An antibody Fv against V-type ATP synthase subunit F

The surface covered by this antibody was a largely helical patch, mixing nonpolar and charged side chains, on V-type ATP synthase subunit F from a Candidatus Woesearchaeota archaeon. All structures and outcomes came from computing and comparing predicted interfaces, and none was measured.

Target sequence: MELAVIGREDFCLGFSLAGVRNVFETESPADSLGKVFENAGVGVVVFDESLAEKLDEFEKAKIEASVMPVFVMLSLKEERDDLKRMIKKTLGIEL

Starting Fv: VH: EVQLLESGGGLVQPGGSLRLSCAASGITFSDKRWMYWVRQAPGKGLEWIGSIYLSDESSTYYADSAKGRFTISRDNSKNTLYLQMNSLRAEDTAVYYCARGGPSQPFFFALWGQGTLVTVSS VL: DIQMTQSPSSLSASVGDRVTITCQASESVIGNFLAWYQQKPGKAPKLLIYRVSSLESGVPSRFSGSGSGTDFTLTISSLQPEDFATYYCQQNSLTPGKGITFGGGTKVEIK

Here is the predicted structure of the unmutated complex.
């Protein structure tokens, strides 16, 4: 089960540097949403909350109701710091 | 067992109005549920009429054939979905189904009622 | 709205035959939001396949779906007597404002 990221340049940079393979840097998320829904290997999508205003009601509803993949809405500042902290803790603890 | 049951169908004159009900049993209407109305004219195919996303601020969506004439609403206390149909025409004659999305496939019609017949004729 | 053209409109086949039904969309069905339904006379439709190729719970494995973009296929690998029905494709593409549409149906008759 893989992780994908959809977001603006700044949002995506840290995930790319951390080795996430499915990174969709975009200002217009609709095509990227299609691609992640079409990829059966993606189980979790980290979505840049700043792009939510670009989505219509249908797209928002599909994200909200999705179980496979599940969407995690993060802001650049608050949730990126939390996610980075969790990644460091996990890598430092395991193996 | 989860079931949907439509009611309120019947004979109505052109220009008239009718309200269909869809009662749910075996579940409660909870948040994050998509529900639908779909119709089928006698001997014809399926036609989506409209959708509702059950949330605090329910959102409704309509096919062009229904816009301005049909209204989807709900009453969570009665576990019931409604289709208010106004300005009815002969081409609205059909079996009307309510349907619900599934937990893993909310945008497809996983559960259907048995349908209620609406006949629009003078 | 995305138009869905189903072929054939009807067919006759024998028990044990491989049956293929196609559905063509007027534009791409984004996100693989395409389903197949079975409807028997006097009954409500039943969801068979969602997201192009995922089998709904309780659906026999002889049913399969494939396709992408604009071209989609439902296959019954070995037709059974209970498979006599009309089959519909349905799209709910991620494309904003396109609505939900069904194909015109394919009636499968057992010889």
């Amino acid at each position: 089960m893989e992780l994908a990221v959809i977001g603006r340049e700044d949002f995506c940079l840290g995930f790319s540097l951390a080795g996430v393979r499915n990174v969709f840097e975009t200002e217009s998320p609709a095509d990227s949403l299609g691609k992640v829904f079409e990829n059966a290997g993606v189980g979790v999508v980290v979505f840049d909350e700043s792009l939510a205003e670009k989505l219509d009601e249908f797209e928002k509803a599909k994200i909200e109701a999705s179980v496979m993949p599940v969407f995690v809405m993060l802001s650049l500042k608050e949730e990126r710091d939390d996610l980075k902290r969790m990644i460091k803790k996990t890598l430092g603890i395991e193996l | 067992e989860v079931q949907l049951l439509e009611s309120g169908g019947g004979l109505v004159q052109p220009g008239g109005s009718l309200r269909l009900s869809c009662a749910a049993s075996g579940i409660t209407f909870s948040d994050k549920r998509w529900m639908y109305w779909v119709r089928q004219a006698p001997g014809k195919g399926l036609e989506w009429i409209g959708s509702i996303y059950l949330s605090d601020e329910s959102s409704t969506y309509y096919a062009d054939s229904a816009k301005g004439r049909f209204t989807i609403s709900r009453d969570n206390s009665k576990n019931t979905l409604y289709l208010q149909m106004n300005s009815l025409r002969a081409e609205d004659t059909a079996v009307y189904y309510c349907a619900r999305g599934g937990p893993s496939q909310p945008f497809f019609f996983a559960l259907w009622g048995q349908g209620t017949l609406v006949t629009v004729s003078s | 709205d995305i138009q869905m053209t189903q072929s054939p409109s009807s067919l006759s086949a024998s028990v044990g035959d491989r049956v293929t039904i196609t559905c063509q969309a007027s534009e791409s069905v984004i996100g693989n939001f395409l389903a197949w339904y079975q409807q028997k006379p006097g009954k409500a439709p039943k969801l068979l396949i969602y997201r192009v190729s995922s089998l709904e719970s309780g659906v026999p494995s002889r049913f399969s779906g494939s396709g992408s973009g604009t071209d989609f296929t439902l296959t019954i690998s070995s037709l059974q007597p209970e498979d006599f029905a009309t089959y519909y494709c349905q799209q709910n593409s991620l494309t904003p404002g396109k609505g939900i549409t069904f194909g015109g149906g394919t009636k499968v008759e057992i010889k």

Numbering runs sequentially along each chain rather than by an antibody scheme. Binder residues are marked heavy or light, and all others are the target's. Each variant was made from, and compared with, the best design so far, called the incumbent.

The first variant, heavy K32->G + light K98->P, replaced lysines in CDR-H1 and CDR-L3 that had no lasting contact with the target. It seemed from the prediction to bind about as strongly as the starting design, which was retained. The glycine grazed A65, the proline grazed F58, and heavy Y53 settled against A61, apparently to little net effect.

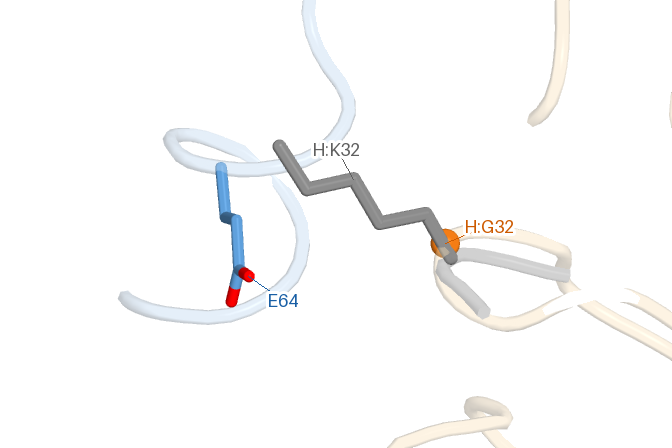
Heavy K32->G beside target E64, with the old side chain gray, the new one orange and target residues blue. The close-ups each come from a single predicted structure, whose polar contacts are dashed; some don't hold up in repeat predictions, and the text doesn't count them.

Light P96->R changed a CDR-L3 proline that brushed D56 and E59. Predicted affinity after this substitution was greatly reduced. No reliable pose emerged, despite the complementary acids nearby. In this setting, the loop may have needed the proline's rigidity.

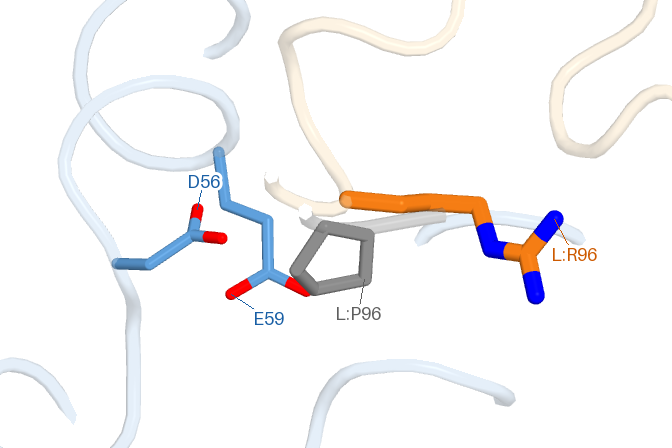
Light P96->R laid onto the earlier design's pose, with target D56 and E59.

Light N92->D altered a CDR-L3 residue whose backbone hydrogen-bonded to K62. In this variant, the modelled association was far weaker than in the incumbent. The binder could not be placed confidently, leaving unexplained why an acid near a lysine fared so poorly.

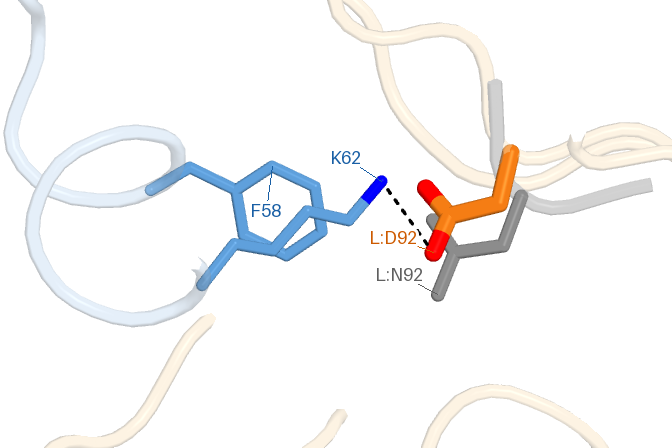
Light N92->D with target F58 and K62.

Heavy W34->G + light G31->Q + light F33->W changed the first CDR of each chain. The tryptophan had rested on A61, the glycine backbone had hydrogen-bonded to E38, and the phenylalanine had lain against F37 and K62. With these substitutions, the binder was predicted to bind much less avidly. Its position became uncertain, and lost packing could not be distinguished from crowding by the larger light-chain residues.

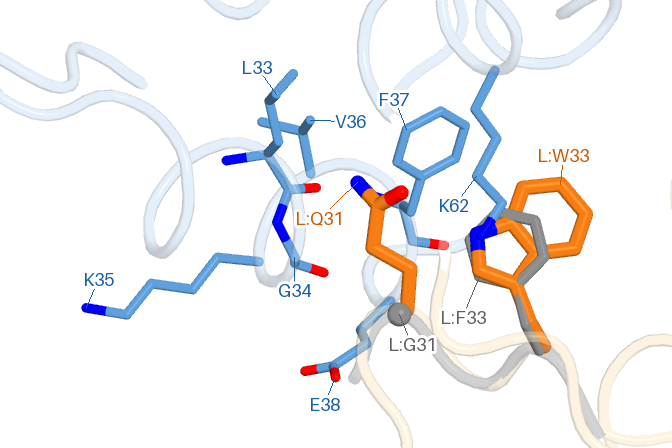
Light G31->Q + light F33->W laid onto the earlier design's pose, with target residues including F37, E38 and K62.

Light N92->D + light P96->R + light K98->P combined earlier CDR-L3 substitutions, replacing the asparagine bonded to K62, the proline near D56 and E59, and an unengaged lysine. This variant seemed, by computation, to bind far more strongly, and became the incumbent. Light D92 formed a salt bridge with K62 and light P98 lay against F58, while light R96 found no steady partner. Heavy K32 gained a salt bridge to E64, heavy Y53 met A61 and heavy F107 reached S66, although light L94 left E59. None of these substitutions had helped before, which suggests interdependence. Perhaps relocating the proline shaped the loop so that the aspartate could pair.

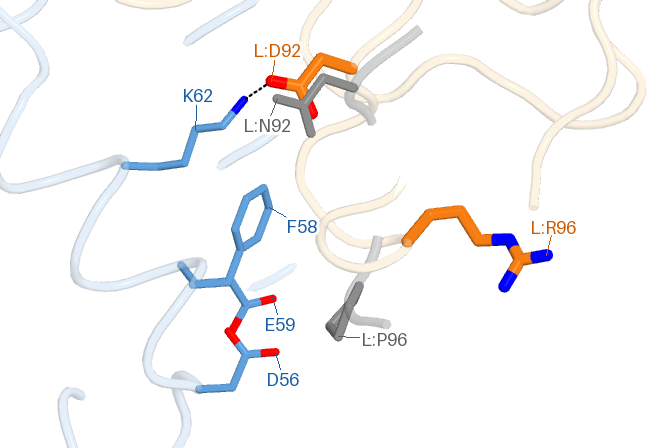
Light N92->D + light P96->R with target D56, F58, E59 and K62.

Heavy Y53->E + light V29->I replaced a CDR-H2 tyrosine that covered A61 and E64, hydrogen-bonding to the latter, and a CDR-L1 valine that skimmed E38. Computed affinity was reduced. The glutamate put negative charge beside E64, and heavy K32 lost its packing there, despite added packing elsewhere. Repulsion is a plausible cause, though the isoleucine, still skimming E38, may have contributed.

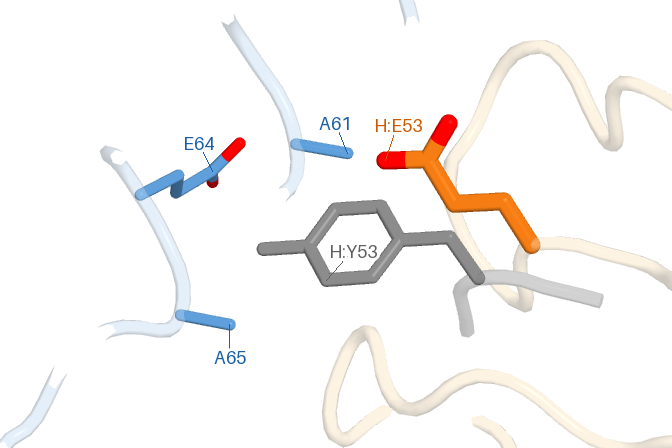
Heavy Y53->E with target A61, E64 and A65.

Light N32->K + light F33->Q exchanged CDR-L1 residues resting on E38 and F37, respectively. Here the predicted attachment was far weaker than in the incumbent. No dependable complex formed in the model. Losing aromatic packing on F37 may have outweighed any attraction between the lysine and E38.

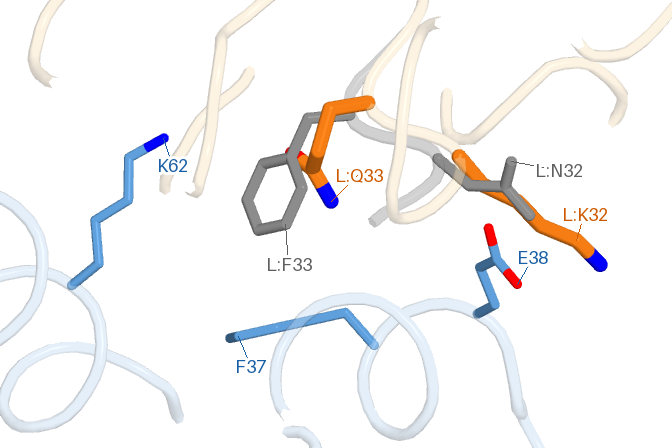
Light N32->K + light F33->Q with target F37, E38 and K62.

Heavy S104->G + light G31->F replaced a CDR-H3 serine at the fringe of V67 and the glycine bonded to E38. With this pair, the binder was expected to bind much less avidly. Its orientation was unresolved. A bulky ring may not fit where glycine brought the backbone close to the helix, but that substitution was not isolated.

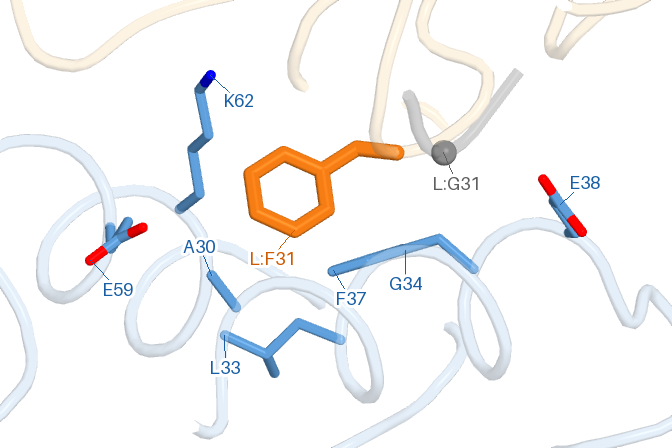
Light G31->F with target residues including G34, F37 and E38.

Heavy W34->Y + heavy Y53->H + light I30->P altered the tryptophan now lying on F58 and A61, the tyrosine on A61 and E64, and an isoleucine brushing G34 and E38. The modelled variant seemed to bind far less strongly than the incumbent. Without a trustworthy pose, both the smaller rings and a proline-distorted CDR-L1 remained possible causes.

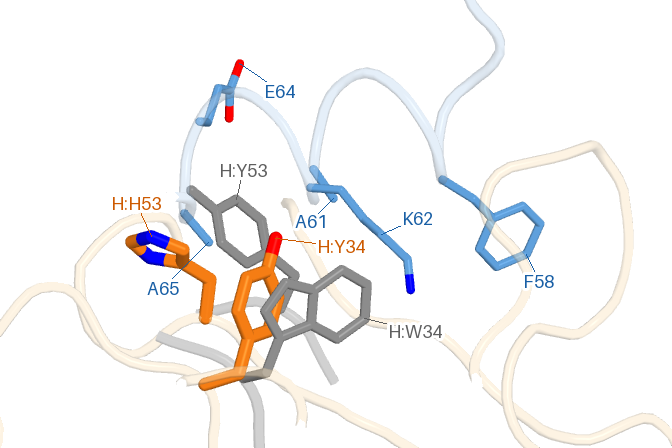
Heavy W34->Y + heavy Y53->H with target F58, A61, K62, E64 and A65.

Light G97->P replaced a CDR-L3 glycine in marginal contact with F58. Predicted affinity improved, and the substitution was carried forward. The proline made no lasting contact itself, but heavy P106 now rested on A65 and light F33 on K62. Consecutive prolines probably stiffened the loop in a shape suited to the site.

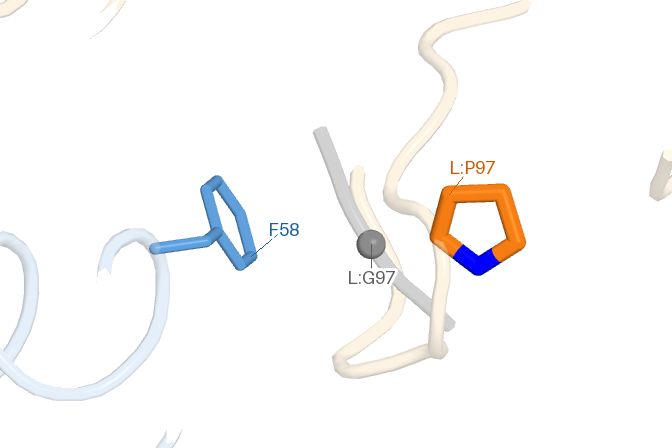
Light G97->P with target F58.

Heavy W34->F + heavy Y53->L + light D92->Y changed the ring on F58 and A61, the tyrosine spanning A61, E64 and A65, and the aspartate paired with K62. In this variant, computed binding was far weaker than in the incumbent. No clear binding mode remained. Leucine cannot supply the tyrosine's hydrogen bond, nor tyrosine the aspartate's charge, and either loss may have mattered.

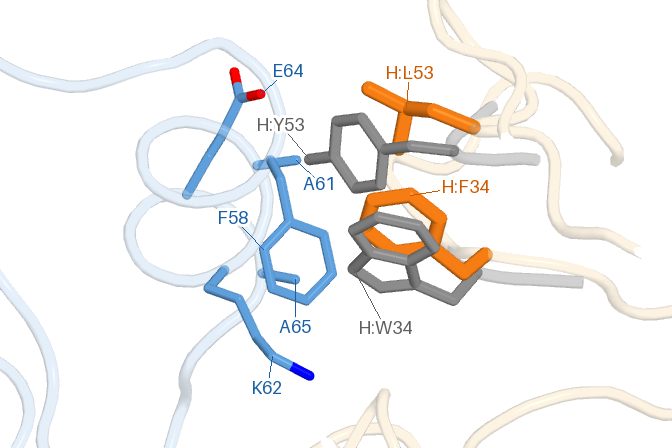
Heavy W34->F + heavy Y53->L laid onto the earlier design's pose, with target F58, A61, K62, E64 and A65.

Heavy F107->Q + light I30->L + light R96->Y replaced the CDR-H3 ring on K62, A65 and S66, the isoleucine near G34 and E38, and the CDR-L3 arginine. In this incumbent, that arginine formed salt bridges with D56 and E59 and hydrogen-bonded to the K54 backbone. With these changes, the binder was predicted to bind far less avidly. It had no settled placement, plausibly because both nonpolar packing and charge pairing were removed.

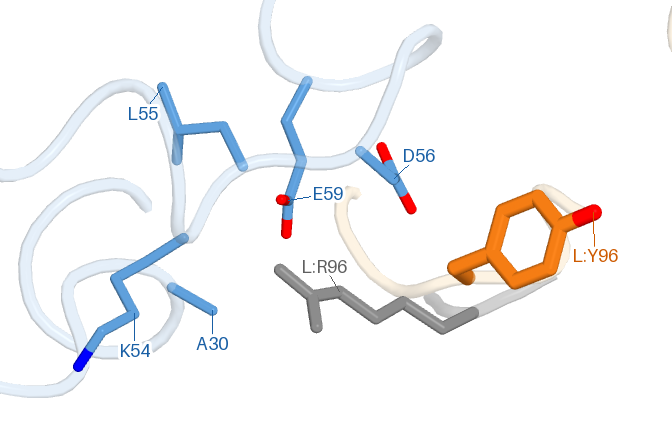
Light R96->Y with target A30, K54, L55, D56 and E59.

Heavy Y53->L + light G31->F + light R96->Y removed the tyrosine bonded to E64, the glycine bonded to E38, and the arginine paired with D56 and E59. The variant seemed in the prediction to bind much less strongly. Its pose was too uncertain to interpret, though polar contacts across the site were presumably disturbed.

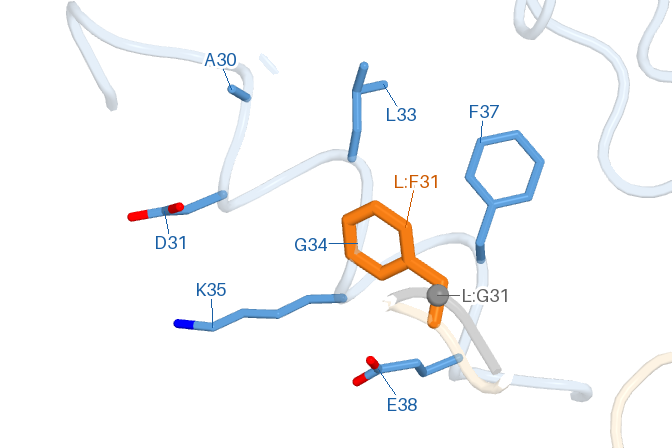
Light G31->F laid onto the earlier design's pose, with target residues including G34, F37 and E38.

Light V29->L lengthened a side chain that only skimmed E38. Modelled affinity was sharply reduced. The leucine still skimmed E38, but light R96 lost its bonds to K54 and D56, and heavy P106 left A65. These indirect losses suggest that valine helped to support the surrounding loops.

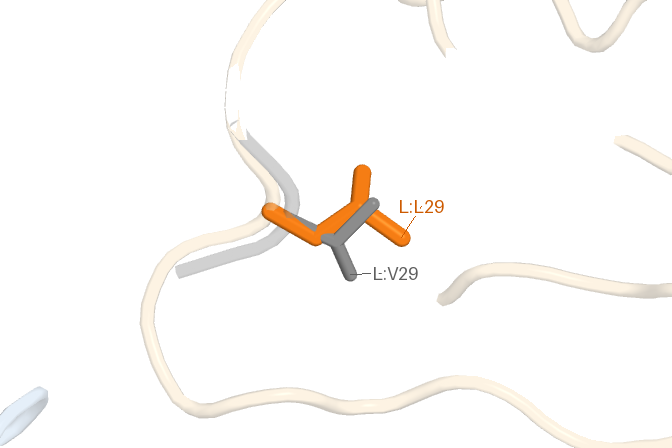
Light V29->L, with no target residue close enough to be drawn.

Heavy W34->F + heavy P103->D changed the tryptophan on F58 and A61 and a CDR-H3 proline grazing V67. The predicted association was stronger than in the incumbent, and both substitutions were kept. Phenylalanine retained the old contacts and extended to K62 and A65, while heavy Y53 left A65 and the aspartate merely grazed V67. The smaller ring may have seated better against the helix, although its effect was not separated from the aspartate's.

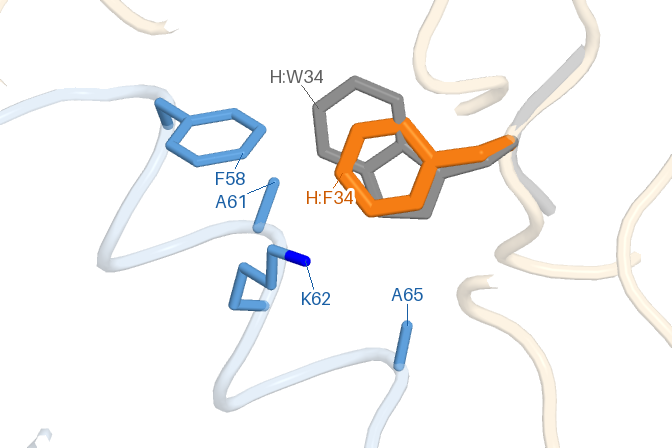
Heavy W34->F with target F58, A61, K62 and A65.

Heavy Y53->L, now made alone, replaced the tyrosine that lay on A61 and E64. With leucine, the binder was expected to bind less avidly. Contact with A61 survived, but the packing and hydrogen bond at E64 disappeared, suggesting that the ring's reach and its hydroxyl were useful there.

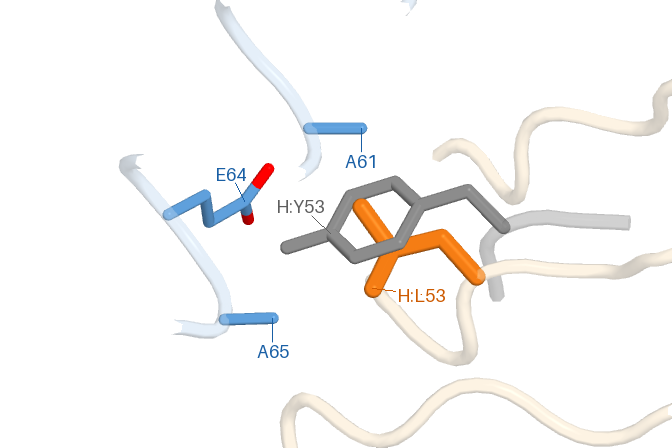
Heavy Y53->L with target A61, E64 and A65.

Heavy F34->V + heavy S104->T exchanged the ring spanning F58, A61, K62 and A65 and the serine near V67. This variant seemed, as modelled, to bind less strongly than the incumbent. Valine only brushed A65, threonine grazed V67 and M68, and E64 lost its bonds to heavy K32 and heavy Y53. New hydrogen bonds from heavy Y61 and heavy Q105 to the backbone of E57 and M68, respectively, did not compensate. Valine was probably too small to fill the ring's place.

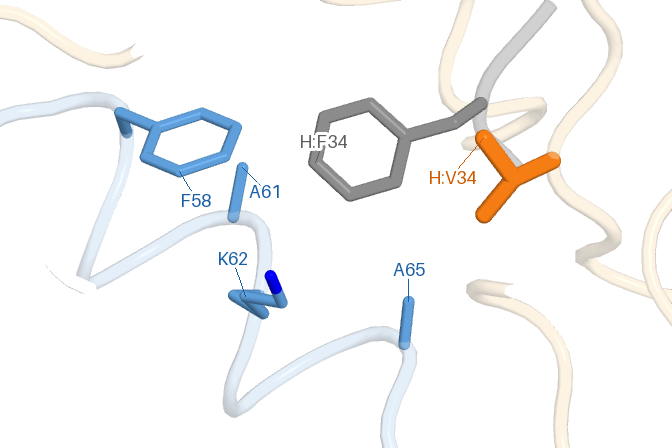
Heavy F34->V with target F58, A61, K62 and A65.

The best design overall carried heavy W34->F + heavy P103->D + light N92->D + light P96->R + light G97->P + light K98->P. It had a confidently modelled interface and was predicted to bind far more strongly than the starting Fv.

Final Fv: VH: EVQLLESGGGLVQPGGSLRLSCAASGITFSDKRFMYWVRQAPGKGLEWIGSIYLSDESSTYYADSAKGRFTISRDNSKNTLYLQMNSLRAEDTAVYYCARGGDSQPFFFALWGQGTLVTVSS VL: DIQMTQSPSSLSASVGDRVTITCQASESVIGNFLAWYQQKPGKAPKLLIYRVSSLESGVPSRFSGSGSGTDFTLTISSLQPEDFATYYCQQDSLTRPPGITFGGGTKVEIK

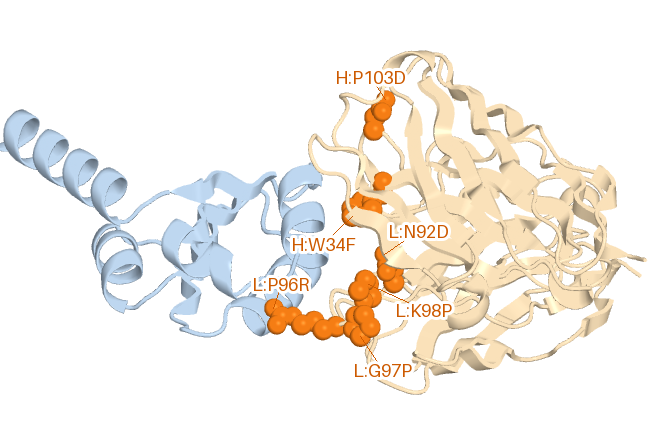
The whole final complex, with the target pale blue, the binder pale orange and side chains that differ from the start as orange spheres.

The predictions favored aromatic cover on and beside the helix bearing F58, A61 and A65, supplied by heavy F34, heavy Y53, heavy F107 and the framework residue heavy Y61, with light F33 and light L94 against F37. They also favored complementary partners for the surrounding charges: light D92 for K62, light R96 for D56 and E59, heavy K32 and the heavy Y53 hydroxyl for E64, and the light G31 backbone for E38. The new CDR-L3 charges helped only when introduced together with light P98, which lay on F58, and light P97 improved that arrangement.

They disfavored adding either of those charges alone, and placing leucine at light position 29 or heavy position 53. Less certainly, because the substitutions came in groups, they argued against an acid facing E64, bulk at light position 31, and loss of the ring at heavy position 34, heavy position 107 or light position 33.